The starting design was a helical minibinder of 70 residues, and its target was a viral protein annotated as a thioredoxin. All structures and outcomes described here were computed, so a change in binding is a prediction and not a measurement.

Target sequence: MYYKFKNEETIQEFNKSNINSEANHKISKIIGNSIFKVKKMDVRGQIVDIEGTNLNETLHPIFNGDEVSEFLEEVTFLESEKSDNHVINSVKNELLVMRQRLLDQTFRIDELLNKMENM

Starting binder sequence: SDPLEAAQLVAEKQKAKGPGYQFTEEEVAEIVIDFYRKNNPDSEQYKEALKEPSMSARYYANEAKYLLRQ

Predicted complex (target, then binder):
């Protein structure tokens, strides 16, 4: 089964909708507006594993039943291929996360160097 | 089971507060930690609740919400 966020506006609503907004930001940062493959859904309609992510290691579930119903829509296999390869989008999302981590480290290094110059 | 009973306790306390009240993460984490401290302090669930209270609270809040709909 393949899913995506309904639109970019619903991503913002999703980020604000949970008791733990940090968890939802982690999810949306990795998934973004890409089509993703559900590896496992439970009997309550909760998404518990997504192919190509490690979200299931800490998030139980990844999306609850309300979140699936409110913020996501199911897409056909044909639509997933038309979106220019969901595998490429998953890799792109991982690379964007890695780039942000490197930028944060670079910013931290610059802060420390600036502090040394102002001693 | 202990996870079900902990979620039921969260749901019961939520119901007692009323439909408009929403617990914070800290409130849910406290309920869960207190439950396990009293009922099964040697459990892996208690260790997880102490180590990762934010994620534990998220899990039990979600389970409690489901139970309130039954």
């Amino acid at each position: 089964m393949y899913y995506k966020f309904k639109n970019e506006e619903t991503i913002q609503e999703f980020n604000k909708s949970n008791i733990n907004s940090e968890a939802n930001h982690k999810i949306s940062k990795i998934i973004g507006n890409s089509i993703f493959k559900v590896k496992k859904m439970d009997v309550r309609g909760q998404i518990v594993d997504i192919e190509g992510t490690n979200l299931n290691e800490t998030l139980h579930p990844i999306f609850n039943g309300d979140e699936v119903s409110e913020f996501l829509e199911e897409v056909t296999f044909l639509e997933s291929e038309k979106s220019d390869n969901h595998v490429i989008n998953s890799v792109k999302n991982e690379l964007l996360v890695m780039r942000q981590r490197l930028l944060d480290q670079t910013f931290r290094i610059d802060e420390l160097l600036n502090k040394m110059e102002n001693m | 089971s202990d996870p079900l009973e902990a979620a039921q306790l969260v749901a019961e306390k939520q119901k007692a507060k009323g439909p408009g009240y929403q617990f914070t993460e800290e409130e849910v984490a406290e309920i869960v930690i207190d439950f396990y401290r009293k009922n099964n302090p040697d459990s892996e669930q208690y260790k997880e609740a102490l180590k990762e209270p934010s994620m534990s609270a998220r899990y039990y809040a979600n389970e409690a919400k489901y139970l309130l709909r039954q």

The binder made most of its contacts through helix 4. Its Met55 and Arg58 packed on the target's Ala23 and Leu59, and Arg58 also hydrogen-bonded to the target backbone at Pro61 and Ile62. Binder Tyr59 lay against target His60, and binder Asn62 hydrogen-bonded to target Gln46 and Asn64. Further along, the binder's Glu63 and Tyr66 met target Arg44, while its Lys65 and Arg69 formed salt bridges with target Asp66. From helix 2, Glu25 and Val28 reached the target loop carrying Ile19 and Asn20.

Each variant was made from, and compared with, the best design up to that point, called the working design.

Once tryptophan was put in place of the binder's Glu25, the predicted interaction with the target was strengthened. The glutamate had packed on and hydrogen-bonded to target Asn20, whereas the indole ring packed on Ile19. Covering that hydrophobic side chain was presumably worth more than an exposed hydrogen bond. Trp25 was carried forward.

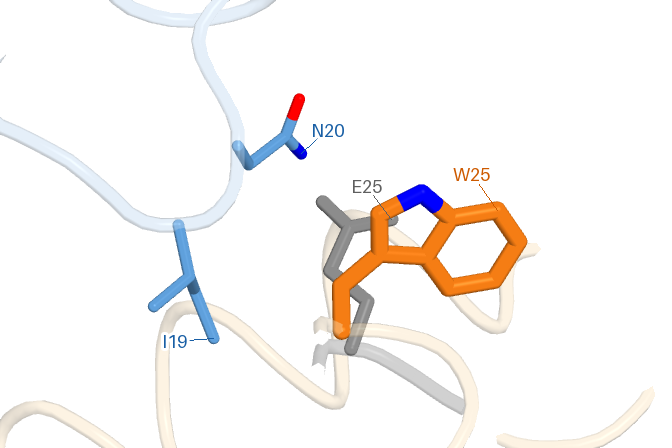
Tryptophan (new, orange) in place of binder Glu25 (old, gray), with the target's Ile19 and Asn20 in blue. These views use one predicted model apiece and draw its polar contacts as dashes; a bond that most other predictions lack is treated as absent in the text.

Tyrosine in place of the binder's Arg58 probably impaired binding severely. The arginine had packed on target Asn20 and Leu59 and hydrogen-bonded to the backbone of Pro61 and Ile62; with tyrosine, no reliable pose emerged. A rigid ring likely could not match arginine's flexible reach and its ability to donate several hydrogen bonds.

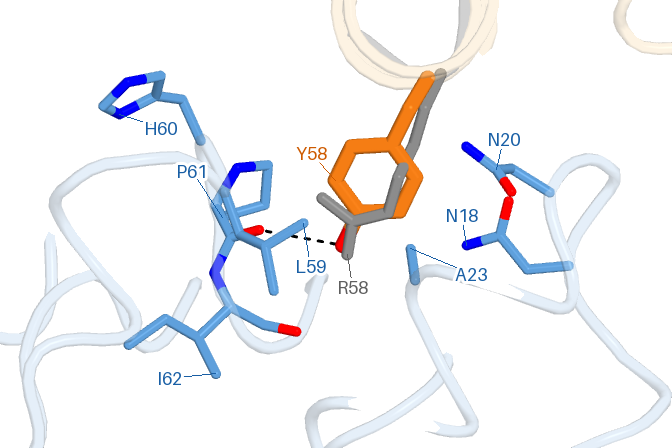
Tyrosine in place of binder Arg58, with target Asn20, Leu59, Pro61 and Ile62 among the residues drawn.

When lysine was put in place of Glu44 and phenylalanine in place of Met55 in the binder, predicted affinity rose. Position 44, on helix 3, made no lasting target contact before or after. Phe55 packed on target Ala23 and Leu59 as methionine had. A ring may have filled that nonpolar patch better, but the gain could not be assigned to either replacement alone. Both entered the working design.

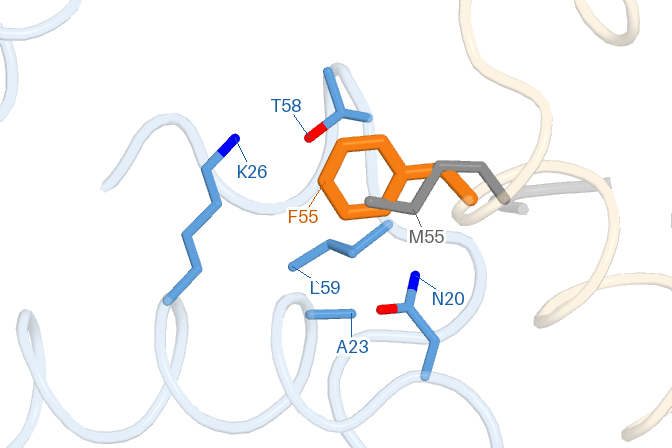
Phenylalanine in place of binder Met55, near target Asn20, Ala23, Lys26, Thr58 and Leu59.

With valine in place of Arg58 and aspartate in place of Tyr66, the binder was computed to underperform the working design by a wide margin. It could not be placed on the target with confidence. Valine could not supply arginine's hydrogen bonds to the target backbone, and aspartate lacked the ring that had packed on target Arg44. Either loss might have been responsible.

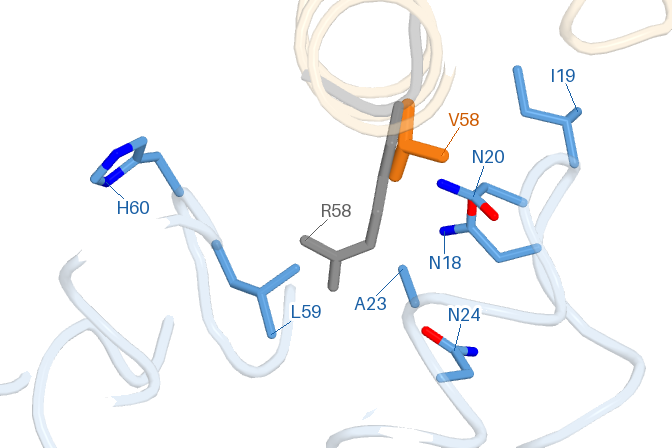
Valine in place of binder Arg58, laid onto the earlier pose near target Asn20, Ala23 and Leu59.

The variant with asparagine in place of the binder's Glu63 was predicted to be a much weaker binder than the working design. Glutamate had formed a salt bridge with target Arg44, and the variant had no dependable pose. Asparagine is shorter and uncharged, which suggested that charge, reach or both mattered here.

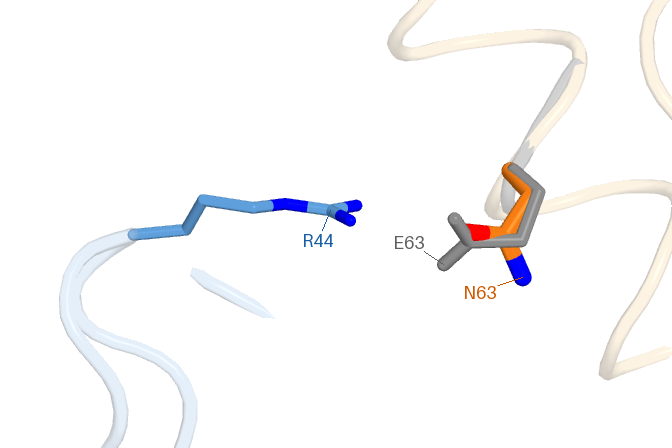
Asparagine in place of binder Glu63, laid onto the earlier pose beside target Arg44.

Introducing arginine in place of the binder's Asn62 sharply decreased predicted affinity. The compact amide had hydrogen-bonded to target Gln46 and Asn64, while the arginine variant found no convincing pose. A long, charged side chain may have been too much for this polar site.

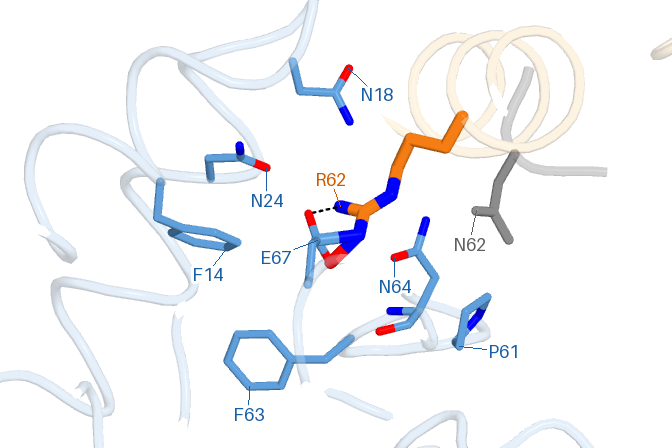
Arginine in place of binder Asn62, with target Asn18, Asn64 and Glu67 among the residues drawn.

Once threonine stood in place of the binder's Phe55, the modelled interaction was badly undermined. The ring had packed on target Ala23 and Leu59, but threonine only grazed Asn20 and Thr58. Binder Trp25 picked up contacts with target Leu103 and Phe107, and binder Glu26 with Phe107, far along the target chain. These evidently did not make up for the missing hydrophobic bulk.

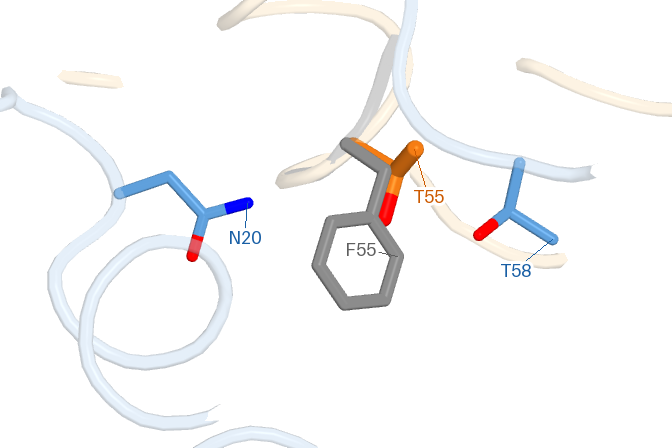
Threonine in place of binder Phe55, with the old binder laid onto the new pose near target Asn20 and Thr58.

Serine in place of the binder's Asn62 probably impaired binding. It kept the hydrogen bond to target Asn64 but lost the one to Gln46, and the binder shifted. Its Phe55 and Arg58 left target Leu59, Phe55 met Lys26 and Ile27, and binder Glu48 took up Leu59. A short hydroxyl side chain seemed only a partial substitute for an amide that could bridge between partners.

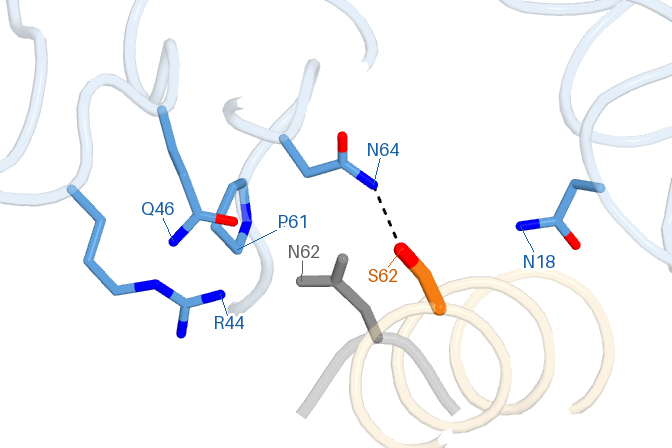
Serine in place of binder Asn62, near target Asn18, Arg44, Gln46, Pro61 and Asn64.

When phenylalanine was put in place of the binder's Glu63, predicted affinity fell steeply. No trustworthy pose remained once the salt bridge to target Arg44 was removed. Aromatic rings can stack on arginine, yet neither this ring nor the earlier neutral amide had served, which pointed to the negative charge as the useful feature.

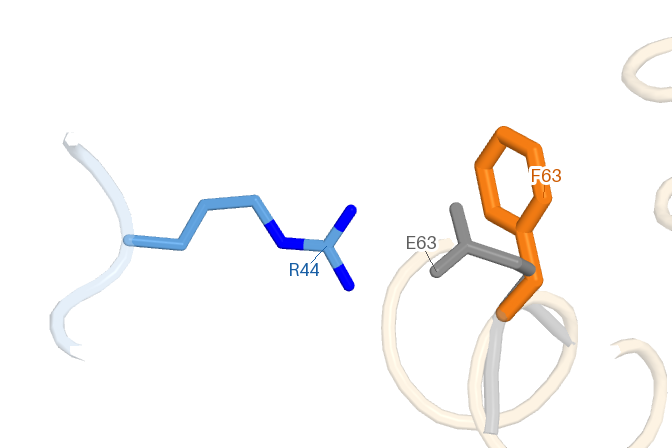
Phenylalanine in place of binder Glu63, laid onto the earlier pose beside target Arg44.

With glutamine in place of Arg58, the binder was predicted to fall far short of the working design. Arginine had packed on target Asn20, Ala23 and Leu59 while bonding to the backbone of Pro61 and Ile62. In a shifted pose, glutamine merely brushed Asn18, Ala23 and Asn24. Polarity alone was apparently insufficient without arginine's length and charged tip.

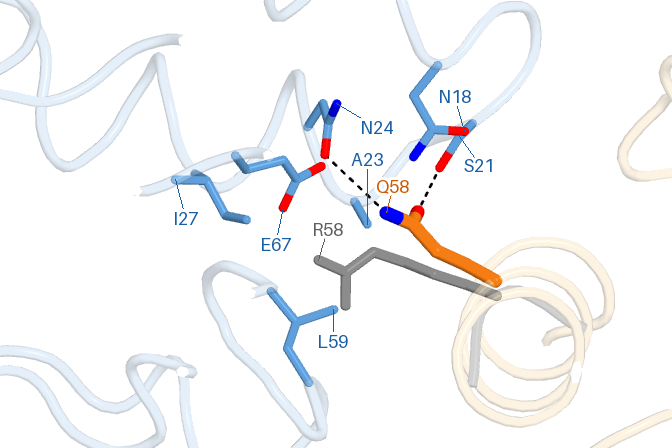
Glutamine in place of binder Arg58, with target Asn18, Ala23, Asn24 and Leu59 among the residues drawn.

The variant with glutamine in place of the binder's Trp25 and isoleucine in place of its Leu67 was a stronger predicted binder than the working design. Where tryptophan had packed on target Ile19, glutamine packed on Ser21 and Glu22 and hydrogen-bonded to both the side chain and backbone of Glu22. Position 67 had no steady target contact with either residue.

The pose also moved. Binder Gln22 and Ser54 gained hydrogen bonds to the target backbone at Asn18 and Ala23, respectively, and binder Glu48 settled on target Leu59. Binder Ser54 and Arg58 left target Asn20, and Phe55 left Leu59. The new polar network may have explained the gain, though neither replacement was tested alone. Both were kept.

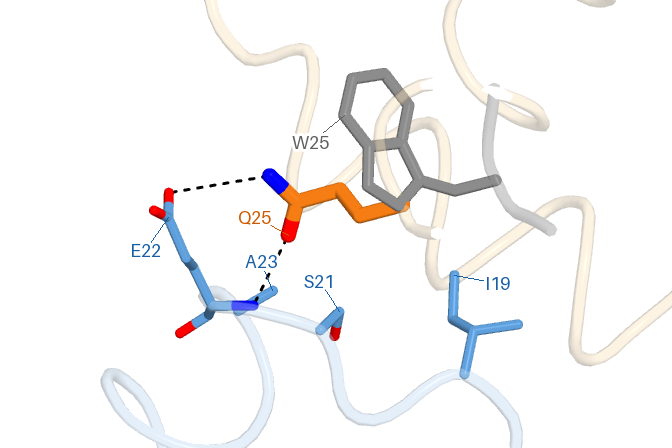
Glutamine in place of binder Trp25, near target Ile19, Ser21, Glu22 and Ala23.

Introducing phenylalanine in place of the binder's Glu48 increased predicted affinity. On helix 3, the glutamate had been packing on target Thr58 and Leu59 without a charged partner. The ring kept those contacts and added His60, plausibly because a broad nonpolar face suited this loop better than a carboxylate. Phe48 joined the working design.

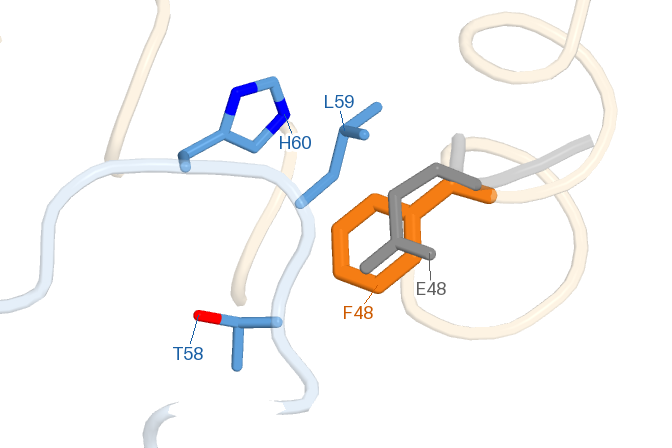
Phenylalanine in place of binder Glu48, near target Thr58, Leu59 and His60.

Once serine was put in place of the binder's Tyr59, the predicted interaction was greatly weakened. Tyrosine had packed on target His60 and Pro61, both cyclic side chains that pair well with an aromatic face. The serine variant had no reliable pose, suggesting that a hydroxyl was of little use without the ring.

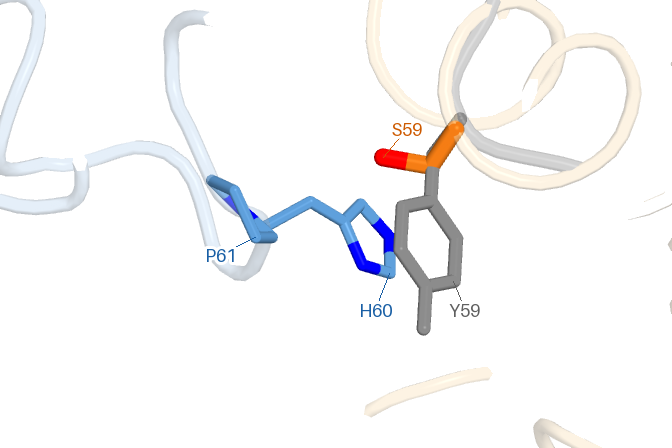
Serine in place of binder Tyr59, laid onto the earlier pose beside target His60 and Pro61.

Aspartate in place of the binder's Phe55 probably caused a large loss of binding. By this stage the ring lay against target Ala23, Lys26, Ile27, Leu55 and Thr58. Aspartate formed a salt bridge with Lys26, hydrogen-bonded to Thr58 and touched Leu59, but the pose shifted, and binder Gln22 and Gln25 lost their bonds to the target backbone. As with threonine, a small polar residue seemed a poor exchange for hydrophobic packing.

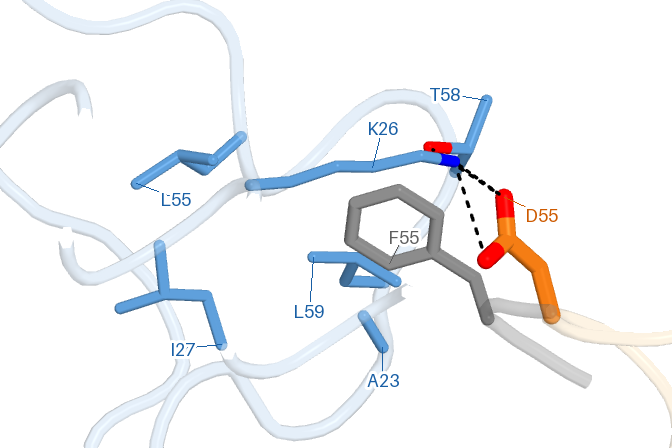
Aspartate in place of binder Phe55, near target Ala23, Lys26, Ile27, Leu55, Thr58 and Leu59.

When glutamate was put in place of the binder's Gln25, predicted affinity held about level. Glutamate kept the hydrogen bond to the backbone of target Glu22 and traded the side-chain bond for one to Ser21, which binder Ser54 now also engaged. Gln25 stayed. Glutamate had earlier ranked below tryptophan here, so its value apparently depended on the pose and the rest of the binder.

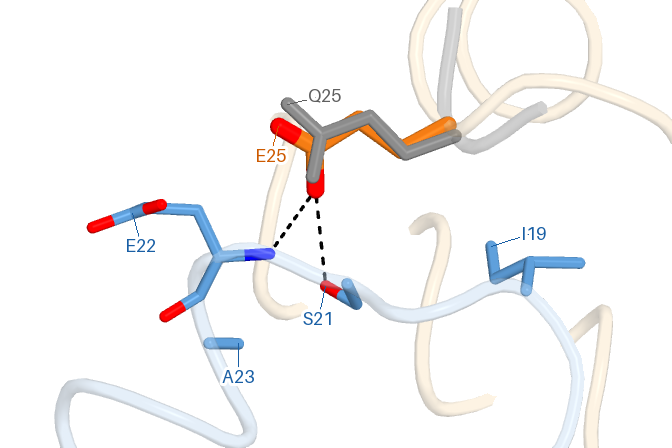
Glutamate in place of binder Gln25, near target Ile19, Ser21, Glu22 and Ala23.

With aspartate in place of Asn62 and valine in place of Tyr66, the binder was computed to perform far below the working design. Its pose became uncertain. Asn62 had by now been hydrogen-bonding to target Asn18 and Glu67, and aspartate would bring a like charge close to that glutamate. Valine also removed the ring from target Arg44, so the two effects could not be separated.

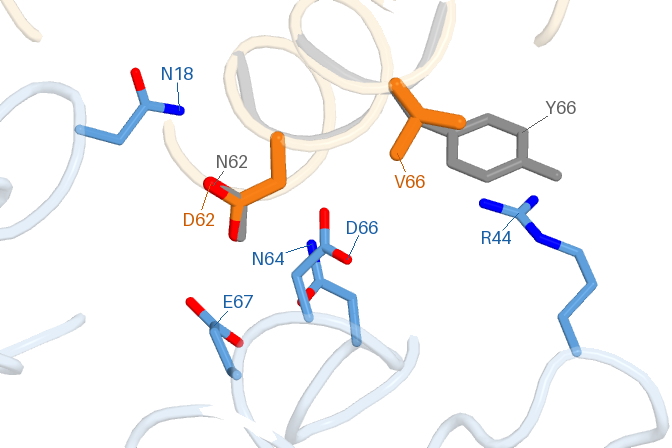
Aspartate in place of binder Asn62 and valine in place of Tyr66, laid onto the earlier pose near target Asn18, Arg44 and Glu67.

The variant with arginine in place of the binder's Lys44 was essentially no different from the working design in predicted binding. Lysine had come to pack on target Leu59, and arginine did the same, presumably through the aliphatic stem that both possess. Lys44 was retained.

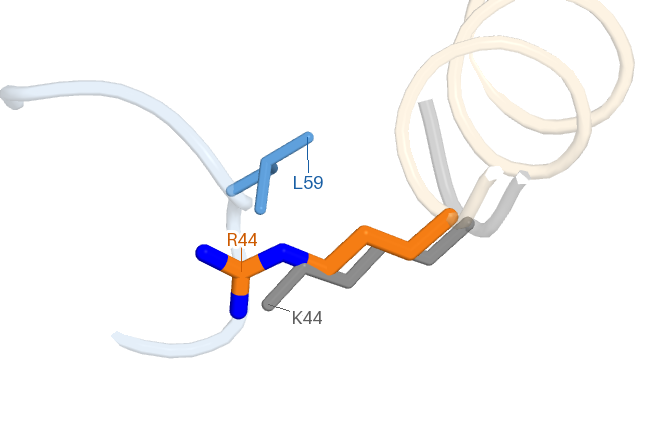
Arginine in place of binder Lys44, beside target Leu59.

Introducing valine in place of the binder's Gln25 greatly decreased predicted affinity. Glutamine's contacts with target Ser21 and Glu22 gave way to packing on Asn20. Elsewhere, binder Gln22 lost its bond to target Asn18, Phe55 left Leu55, and Arg58 left Ile27. Valine probably offered neither the polar reach of glutamine and glutamate nor the broad surface of tryptophan.

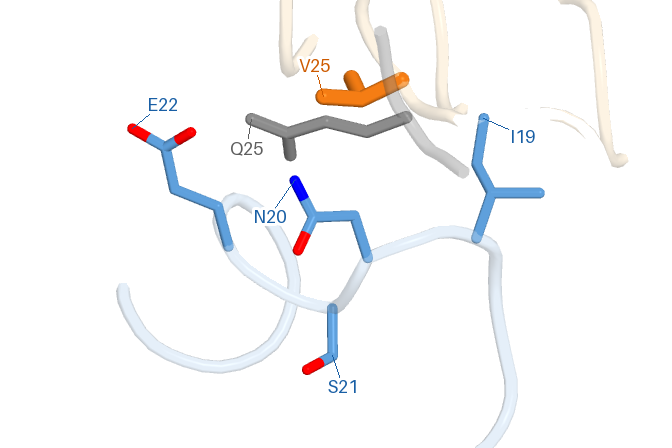
Valine in place of binder Gln25, near target Ile19, Asn20, Ser21 and Glu22.

Once the binder carried methionine in place of Val28 and asparagine in place of Arg69, the predicted interaction was weakened. Methionine still packed on target Ile19, but asparagine lost the salt bridge to Asp66, and binder Gln22 and Gln25 lost their bonds to the target backbone. The missing charge, the extra bulk or both could have been the cause.

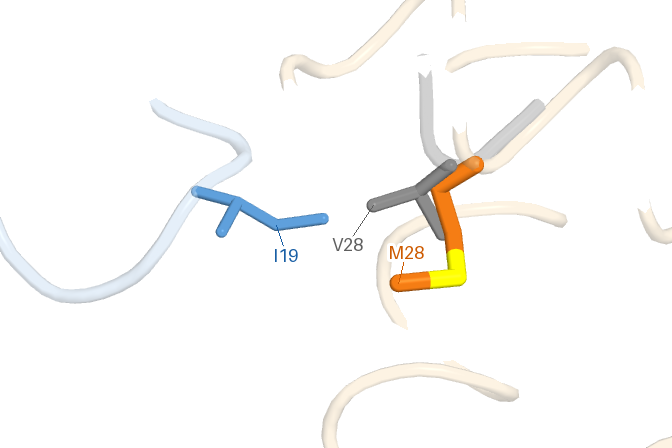
Methionine in place of binder Val28, beside target Ile19.

The best design overall was therefore the one reached with Phe48. It differed from the start in having Gln25, Lys44, Phe48, Phe55 and Ile67, and it was predicted to bind far better, with a confidently modelled interface.

Final binder sequence: SDPLEAAQLVAEKQKAKGPGYQFTQEEVAEIVIDFYRKNNPDSKQYKFALKEPSFSARYYANEAKYILRQ

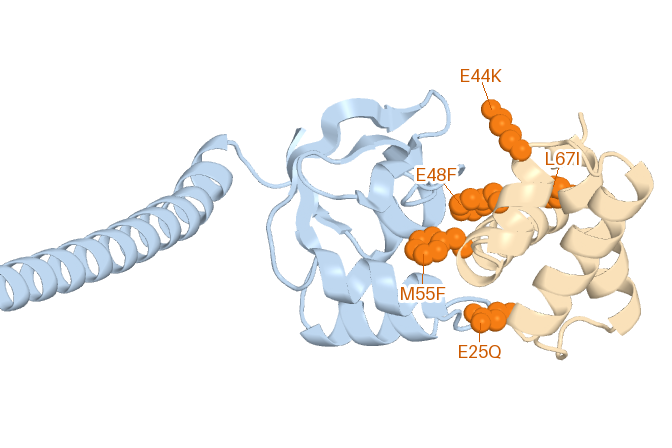
The final complex, with the target pale blue, the binder pale orange and the side chains that differ from the start as orange spheres.

Taken together, the predictions favored an interface carried by binder helix 4, with aromatic rings on the target's nonpolar surfaces. Phe55 covered the patch around target Ala23, Ile27 and Leu55, Tyr59 lay on His60 and Pro61, and Phe48, from helix 3, covered Thr58 through His60.

Beside these rings, the predictions favored particular polar side chains. Binder position 58 called for arginine, which in the final pose packed on target Phe14, Ala23 and Ile27, hydrogen-bonded to Asn24 and the Ile62 backbone, and paired with Glu67. Position 62 called for asparagine, between target Asn18 and Glu67, and position 63 for glutamate, opposite target Arg44. Glutamine or glutamate suited position 25, and lysine or arginine suited position 44. Binder Val28, Tyr66 and Arg69 looked worth keeping, although each was changed only alongside another residue.

The predictions argued against small polar residues at binder positions 55 and 59, valine at 25, loss of the negative charge at 63, and every replacement tried for Arg58 or Asn62. In particular, they did not favor giving up a well-packed ring to gain a salt bridge.